# Varying a nanobody against a Bacillaceae ferredoxin

A cysteine, set between an alanine and a glycine in a loop, is the landmark of this site on a ferredoxin from Bacillaceae. Around it lie aliphatic side chains, a proline and several glutamates. The binder is a nanobody (VHH). Every structure here is a computed model and every outcome a prediction, with nothing measured.

Target: MMPYFTWVDKETCIACGLCGAIAENVFDYDDEGLAYGKLDCNKGTSPIPTEDEEEFMEAYESCPTESIKKQSSPYR

Starting nanobody: QVQLVESGGGLVQAGGSLRLSCAASGFTISDKYTYWYRQAPGKEREWVAAIEDSEGITRYADSVKGRFTISRDNAKNTVYLQMNSLKPEDTAVYYCNVIEIISRGRVNHYWGQGTQVTVSA

Residues are numbered sequentially along each chain, not by an antibody scheme.

At the start, the nanobody's framework residues Tyr37 and Trp47 meet the target's Pro64, while CDR1 reaches target Leu18. CDR2 lies along the target loop from Ile14 to Cys16, and CDR3 runs over target Ile22 toward Glu24, Glu55, Glu58 and Ser62. All mutations are in the nanobody. Each candidate is made from, and compared with, the incumbent, meaning the best design so far.

## 1. p.Ser54Glu + p.Ile99Leu + p.His109Phe

This candidate comes out behind the starting design in the prediction, and its position on the target is uncertain. In the incumbent, Ser54 of CDR2 has no lasting contact. In CDR3, Ile99 rests against target Leu18, and His109 hydrogen-bonds to target Glu58 and Ser62. Phenylalanine cannot make those bonds, and the new glutamate adds negative charge against an acidic target, but no single mutation can be blamed.

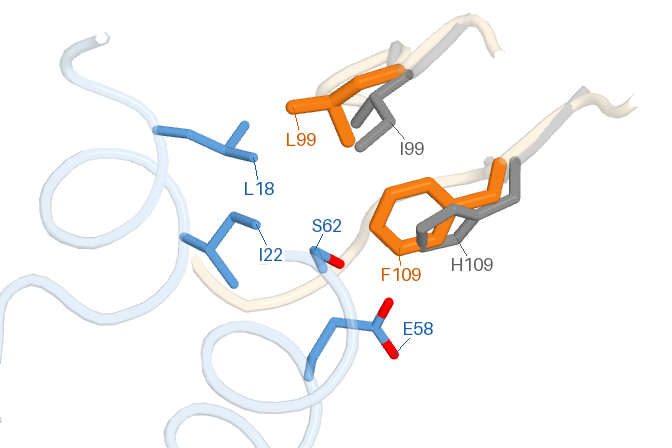
Mutations p.His109Phe and p.Ile99Leu are laid onto the earlier pose near target Leu18, Glu58 and Ser62, with old side chains gray, new ones orange and target residues blue. These views use one predicted model apiece and draw its polar contacts as dashes; a bond that most other predictions lack is treated as absent in the text.

## 2. p.Arg59Ser

The prediction puts this candidate level with the incumbent, which stays. Arg59 in CDR2 hydrogen-bonds to the backbone of target Ile14 and Ala15 and leans on Ile14. Serine keeps only the contact with Ile14, so the hydrogen bonds appear dispensable in this setting.

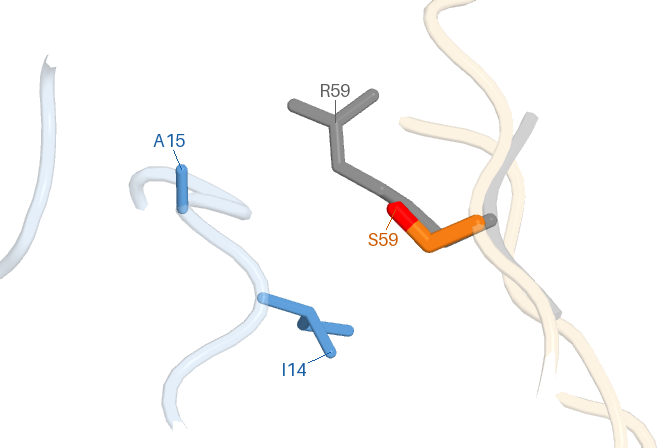
Mutation p.Arg59Ser is shown beside target Ile14 and Ala15.

## 3. p.Asn108Lys

Predicted binding is about the same, and the mutation is not kept. Neither asparagine nor lysine at this CDR3 position holds a steady contact with the target, although the neighbouring His109 loses its hydrogen bond to target Glu58. Positive charge without a partner seems to offer little, even against an acidic protein.

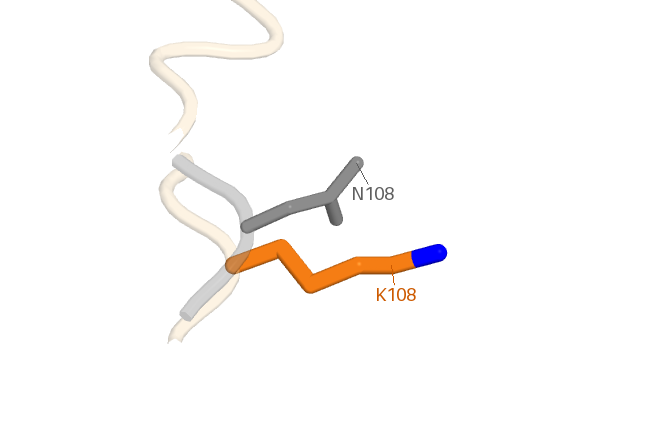
Mutation p.Asn108Lys is shown with no target residue close enough to be drawn.

## 4. p.His109Asn

This candidate ties with the incumbent in the prediction and is set aside. The shorter asparagine gives up histidine's hydrogen bonds to target Glu58 and Ser62 and finds no lasting replacement. That suggests the histidine contributes little overall, perhaps because exposed polar groups can bond to water nearly as well.

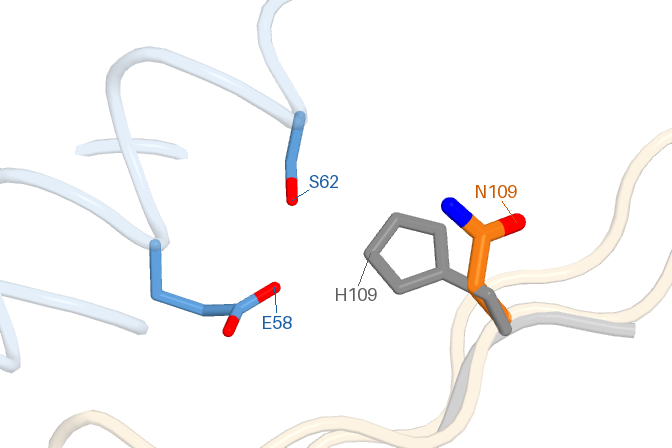
Mutation p.His109Asn is shown near target Glu58 and Ser62.

## 5. p.Arg59Ile

The predicted result is essentially unchanged, so arginine stays. Isoleucine cannot hydrogen-bond to the target backbone, but it touches target Ile14 and also reaches Cys16. Position 59 thus tolerates a small polar side chain or a branched nonpolar one, with no evident gain from either.

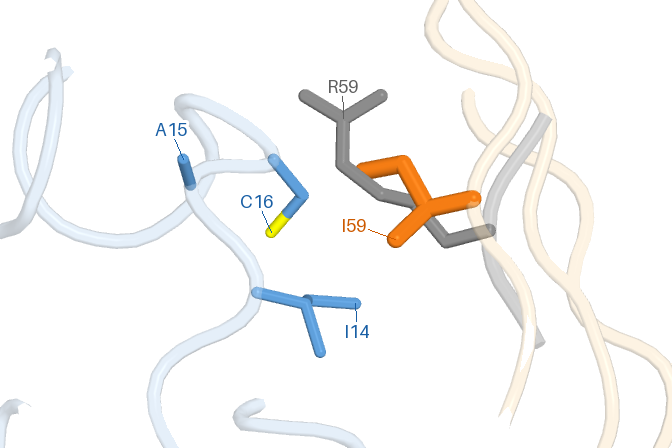
Mutation p.Arg59Ile is shown with target Ile14, Ala15 and Cys16.

## 6. p.Val107Arg

This candidate is a poorer predicted binder. Val107 in CDR3 nestles against target Ile22 and Glu58, whereas the arginine variant cannot be placed reliably. Nearby glutamates might seem to invite arginine, but a long charged chain probably fits badly where a compact hydrophobic one covers Ile22.

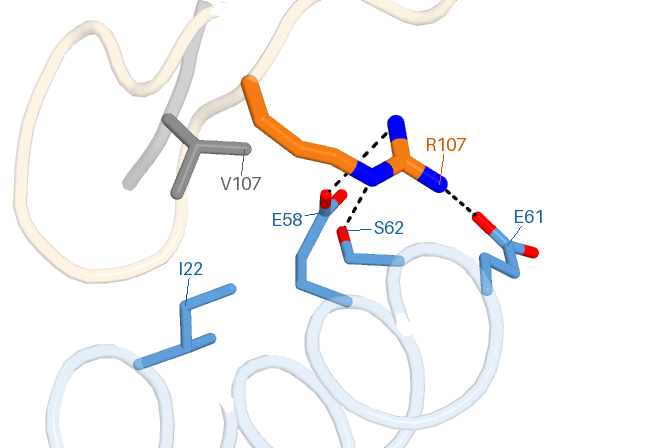
Mutation p.Val107Arg is shown among target Ile22, Glu58, Glu61 and Ser62.

## 7. p.Tyr33Gly

The candidate falls behind in the prediction. Tyr33 in CDR1 lies against target Leu18, and with glycine the model settles on no dependable arrangement. Removing the ring plausibly uncovers the leucine, and glycine may also loosen the nanobody's backbone.

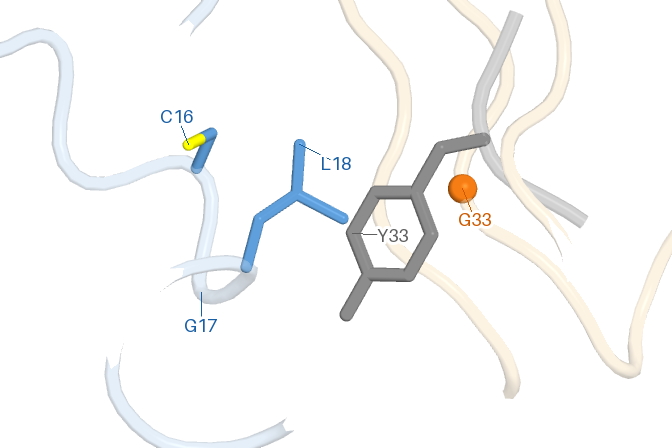
Mutation p.Tyr33Gly is shown facing target Cys16, Gly17 and Leu18.

## 8. p.Ile99Leu

The prediction barely separates this candidate from the incumbent, and isoleucine stays. Leucine preserves the contact with target Leu18, though the nanobody's Tyr35 loses its own contact with that residue. Either aliphatic shape seems acceptable, so this mutation alone is unlikely to account for the setback of candidate 1.

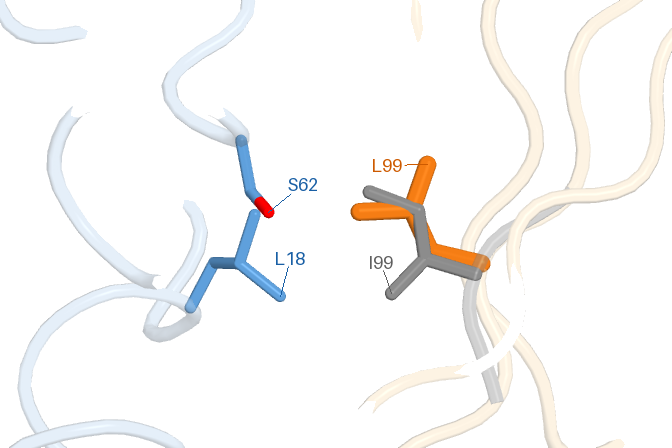
Mutation p.Ile99Leu is shown with target Leu18 and Ser62.

## 9. p.Tyr35Ile + p.Glu52Leu + p.Val107Asn

Together these mutations give a poorer predicted binder, with no trustworthy model of the complex. In the incumbent, Tyr35 of CDR1 spans target Leu18 and Pro64, Glu52 of CDR2 touches target Cys16, and Val107 covers target Ile22. Losing an aromatic ring or putting a polar amide against Ile22 could each be costly, but this candidate cannot separate the effects of its mutations.

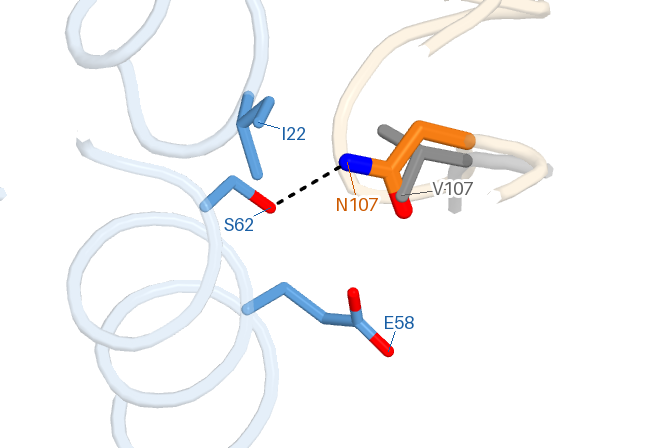
The p.Val107Asn mutation is shown near target Ile22, Glu58 and Ser62.

## 10. p.Gly105Ile

This candidate comes out behind the incumbent in the prediction. Gly105 in CDR3 makes a backbone-to-backbone hydrogen bond with target Ile22, and with isoleucine the binding geometry becomes uncertain. Glycine permits close approach and backbone angles that a β-branched residue resists, either of which may matter here.

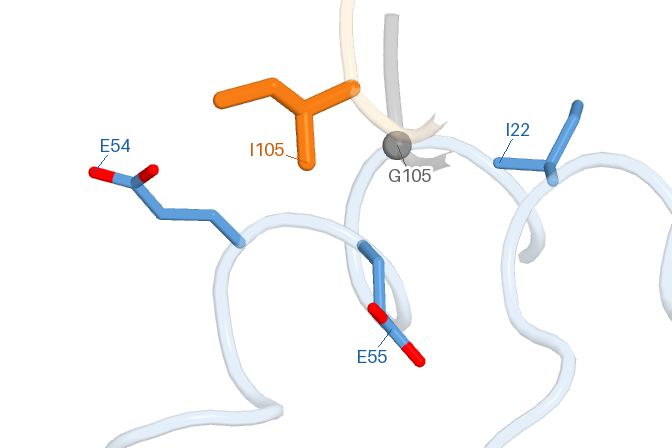
Mutation p.Gly105Ile is shown beside target Ile22, Glu54 and Glu55.

## 11. p.Glu52Leu

This candidate is a better predicted binder and becomes the incumbent. Both glutamate and leucine touch target Cys16, so the partner is unchanged while the chemistry differs. Leucine probably suits the sulfur-containing side chain better and avoids the cost of pulling a carboxylate away from water. The setback of candidate 9 now points to its other mutations, or to the combination.

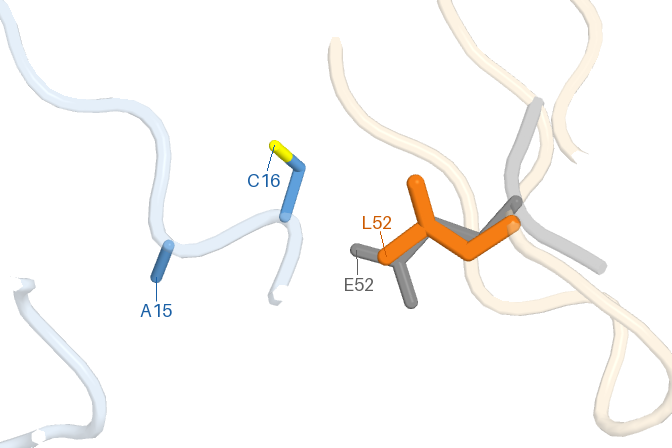
Mutation p.Glu52Leu is shown against target Ala15 and Cys16.

## 12. p.Leu52Asp

Aspartate puts the candidate behind the new incumbent in the prediction. It only grazes target Cys16, which leucine contacts steadily. Elsewhere, the nanobody's Tyr33 gains a hydrogen bond to the backbone of target Gly17, while its Ile101 loses touch with target Leu18. A short, charged side chain appears to be a poor substitute for nonpolar cover.

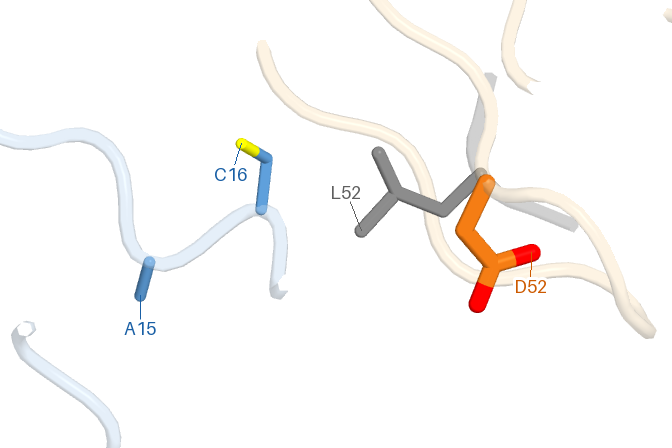
Mutation p.Leu52Asp is shown next to target Ala15 and Cys16.

## 13. p.Leu52Lys

This candidate is a far poorer predicted binder. Leucine's contact with target Cys16 gives way to a complex that cannot be modelled with confidence. Since positive charge also fares badly, the likely preference here is for a nonpolar side chain, whatever the target's overall acidity.

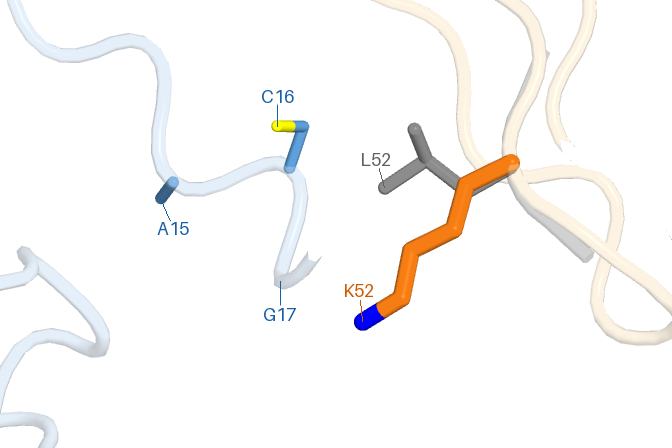
Mutation p.Leu52Lys is shown with target Ala15, Cys16 and Gly17.

## 14. p.His109Lys

The candidate comes out far ahead in the prediction and takes over as incumbent, retaining Leu52. In the previous incumbent, His109 touches and hydrogen-bonds to target Ser62 but no longer bonds to Glu58. Lysine keeps a hydrogen bond to Ser62 and adds a salt bridge with Glu58. Its reach and full positive charge probably supply what asparagine and a largely neutral histidine cannot. Unlike the lysine tried at position 108, this one has an acidic partner.

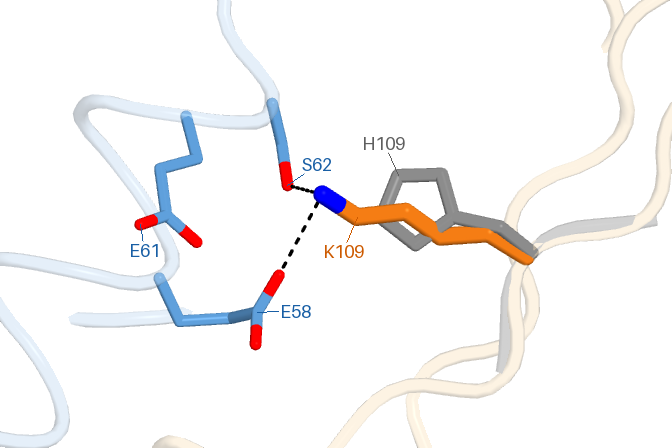
Mutation p.His109Lys is shown among target Glu58, Glu61 and Ser62.

## 15. p.Arg59Phe

Phenylalanine leaves the candidate far behind in the prediction. The ring touches target Ile14, Ala15 and Cys16 but forfeits arginine's hydrogen bonds to the backbone. Serine and isoleucine lose those bonds without apparent harm, so the contacts alone do not explain the drop. A rigid ring may crowd the loop, or the bonds may matter more now that Leu52 and Lys109 are present.

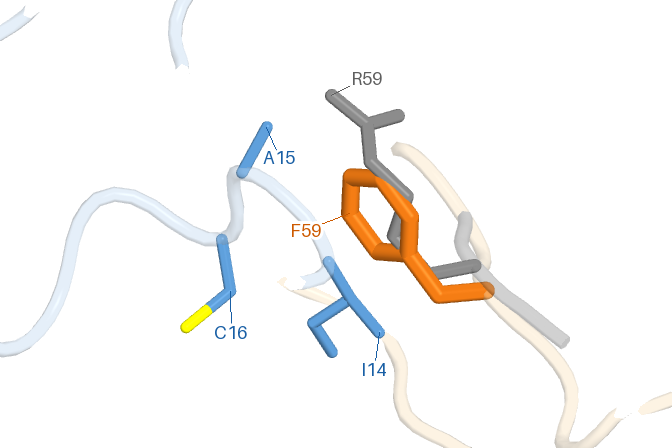
Mutation p.Arg59Phe is shown along target Ile14, Ala15 and Cys16.

## 16. p.Tyr33His + p.Leu52Gly + p.Ile99Thr

This combination makes a much poorer predicted binder, and its placement is unreliable. In the incumbent, Tyr33 and Ile99 flank target Leu18, while Leu52 covers target Cys16. Each replacement is smaller, and histidine and threonine bring polar groups toward the leucine. A general loss of hydrophobic contact is a reasonable inference, though each mutation's share is unknown.

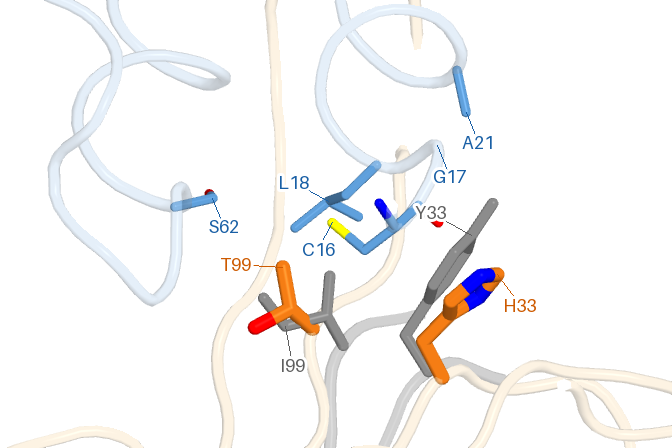
Mutations p.Tyr33His and p.Ile99Thr are laid onto the earlier pose near target Cys16, Gly17, Leu18 and Ala21.

## 17. p.Ile29Val + p.Tyr33Phe + p.Asp53Gly

This candidate comes out ahead in the prediction, and all three mutations join Leu52 and Lys109 in the incumbent. Phe33 keeps tyrosine's contact with target Leu18 and also lies against Gly17, while the nanobody's Tyr35 gains contact with target Cys16. Positions 29 in CDR1 and 53 in CDR2 have no steady target contact before or after. Dropping the hydroxyl may let the ring sit closer, but altered loop shape or the loss of aspartate's charge could also help, so credit belongs to the set.

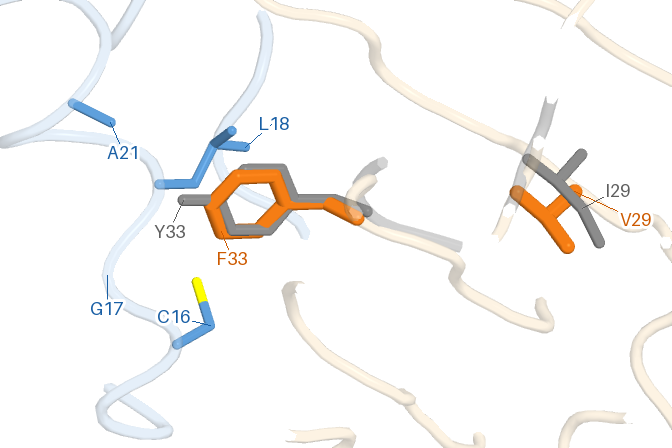
Mutations p.Tyr33Phe and p.Ile29Val are shown with target Cys16, Gly17, Leu18 and Ala21.

## 18. p.Leu52Glu

Restoring the starting glutamate yields a far poorer predicted binder. It still touches target Cys16, but the nanobody's Phe33 loses target Gly17 and its Tyr35 loses Cys16. This reversal supports the case for leucine, and suggests that a carboxylate here also disturbs the neighbouring rings.

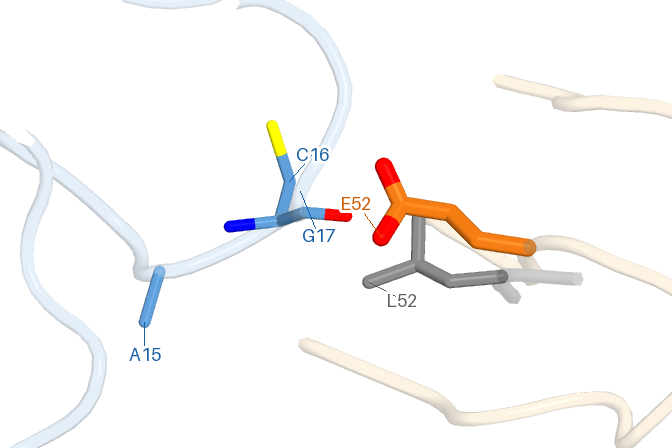
Mutation p.Leu52Glu is shown beside target Ala15, Cys16 and Gly17.

## 19. p.Leu52Ser

The candidate trails the incumbent in the prediction, so leucine stays. Serine trades the nonpolar contact with target Cys16 for a hydrogen bond to that residue's backbone. The bond apparently does not repay the lost cover, which fits the polar and charged side chains already tried here.

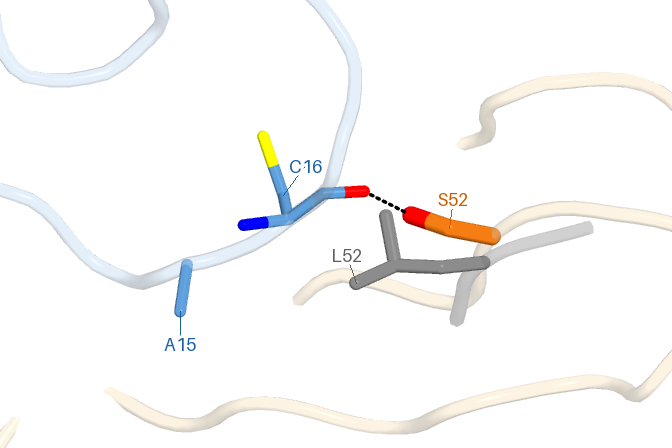
Mutation p.Leu52Ser is shown near target Ala15 and Cys16.

## The resulting design and what the target wants

The best design overall is candidate 17, which carries p.Ile29Val + p.Tyr33Phe + p.Glu52Leu + p.Asp53Gly + p.His109Lys. It is a far better predicted binder than the starting nanobody, and its interface is modelled with confidence.

Final nanobody: QVQLVESGGGLVQAGGSLRLSCAASGFTVSDKFTYWYRQAPGKEREWVAAILGSEGITRYADSVKGRFTISRDNAKNTVYLQMNSLKPEDTAVYYCNVIEIISRGRVNKYWGQGTQVTVSA

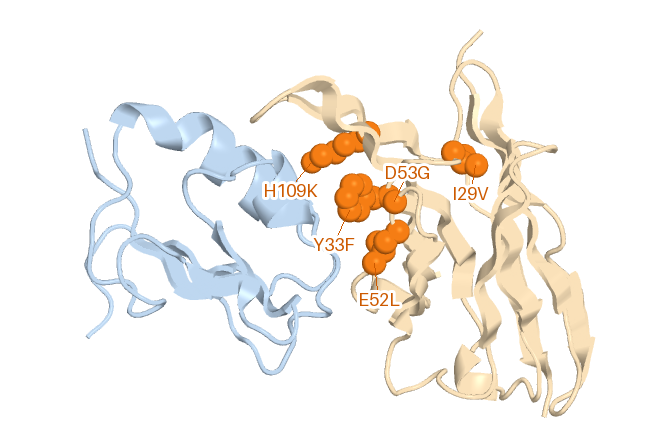
The whole final complex is shown with the target pale blue, the nanobody pale orange and the side chains that differ from the start as orange spheres.

The predictions favor nonpolar cover over the target's Cys16, Gly17, Leu18 and Ile22. On the nanobody, that means leucine at 52, an aromatic ring at 33, isoleucine or leucine at 99, and compact valine at 107. Tyr35, Tyr37 and Trp47 surround target Pro64, and Ile101 meets target Ala21 and Ile22, although none of these nanobody residues is tested alone.

Positive charge is favored where it meets a specific carboxylate, above all Lys109 with target Glu58. The nanobody's Arg104, never varied, also forms a salt bridge with target Glu24. Glycine is favored at 105, where the backbone bonds to target Ile22. Arginine remains at 59 beside target Ile14, though serine and isoleucine do about as well in the starting design.

The predictions argue against charged or small polar side chains at 52, glycine at 33, phenylalanine at 59, a bulky branched residue at 105 and arginine at 107. An extra contact or hydrogen bond is no guarantee of better predicted binding: the favored side chain is the one whose size and chemistry match the patch it faces.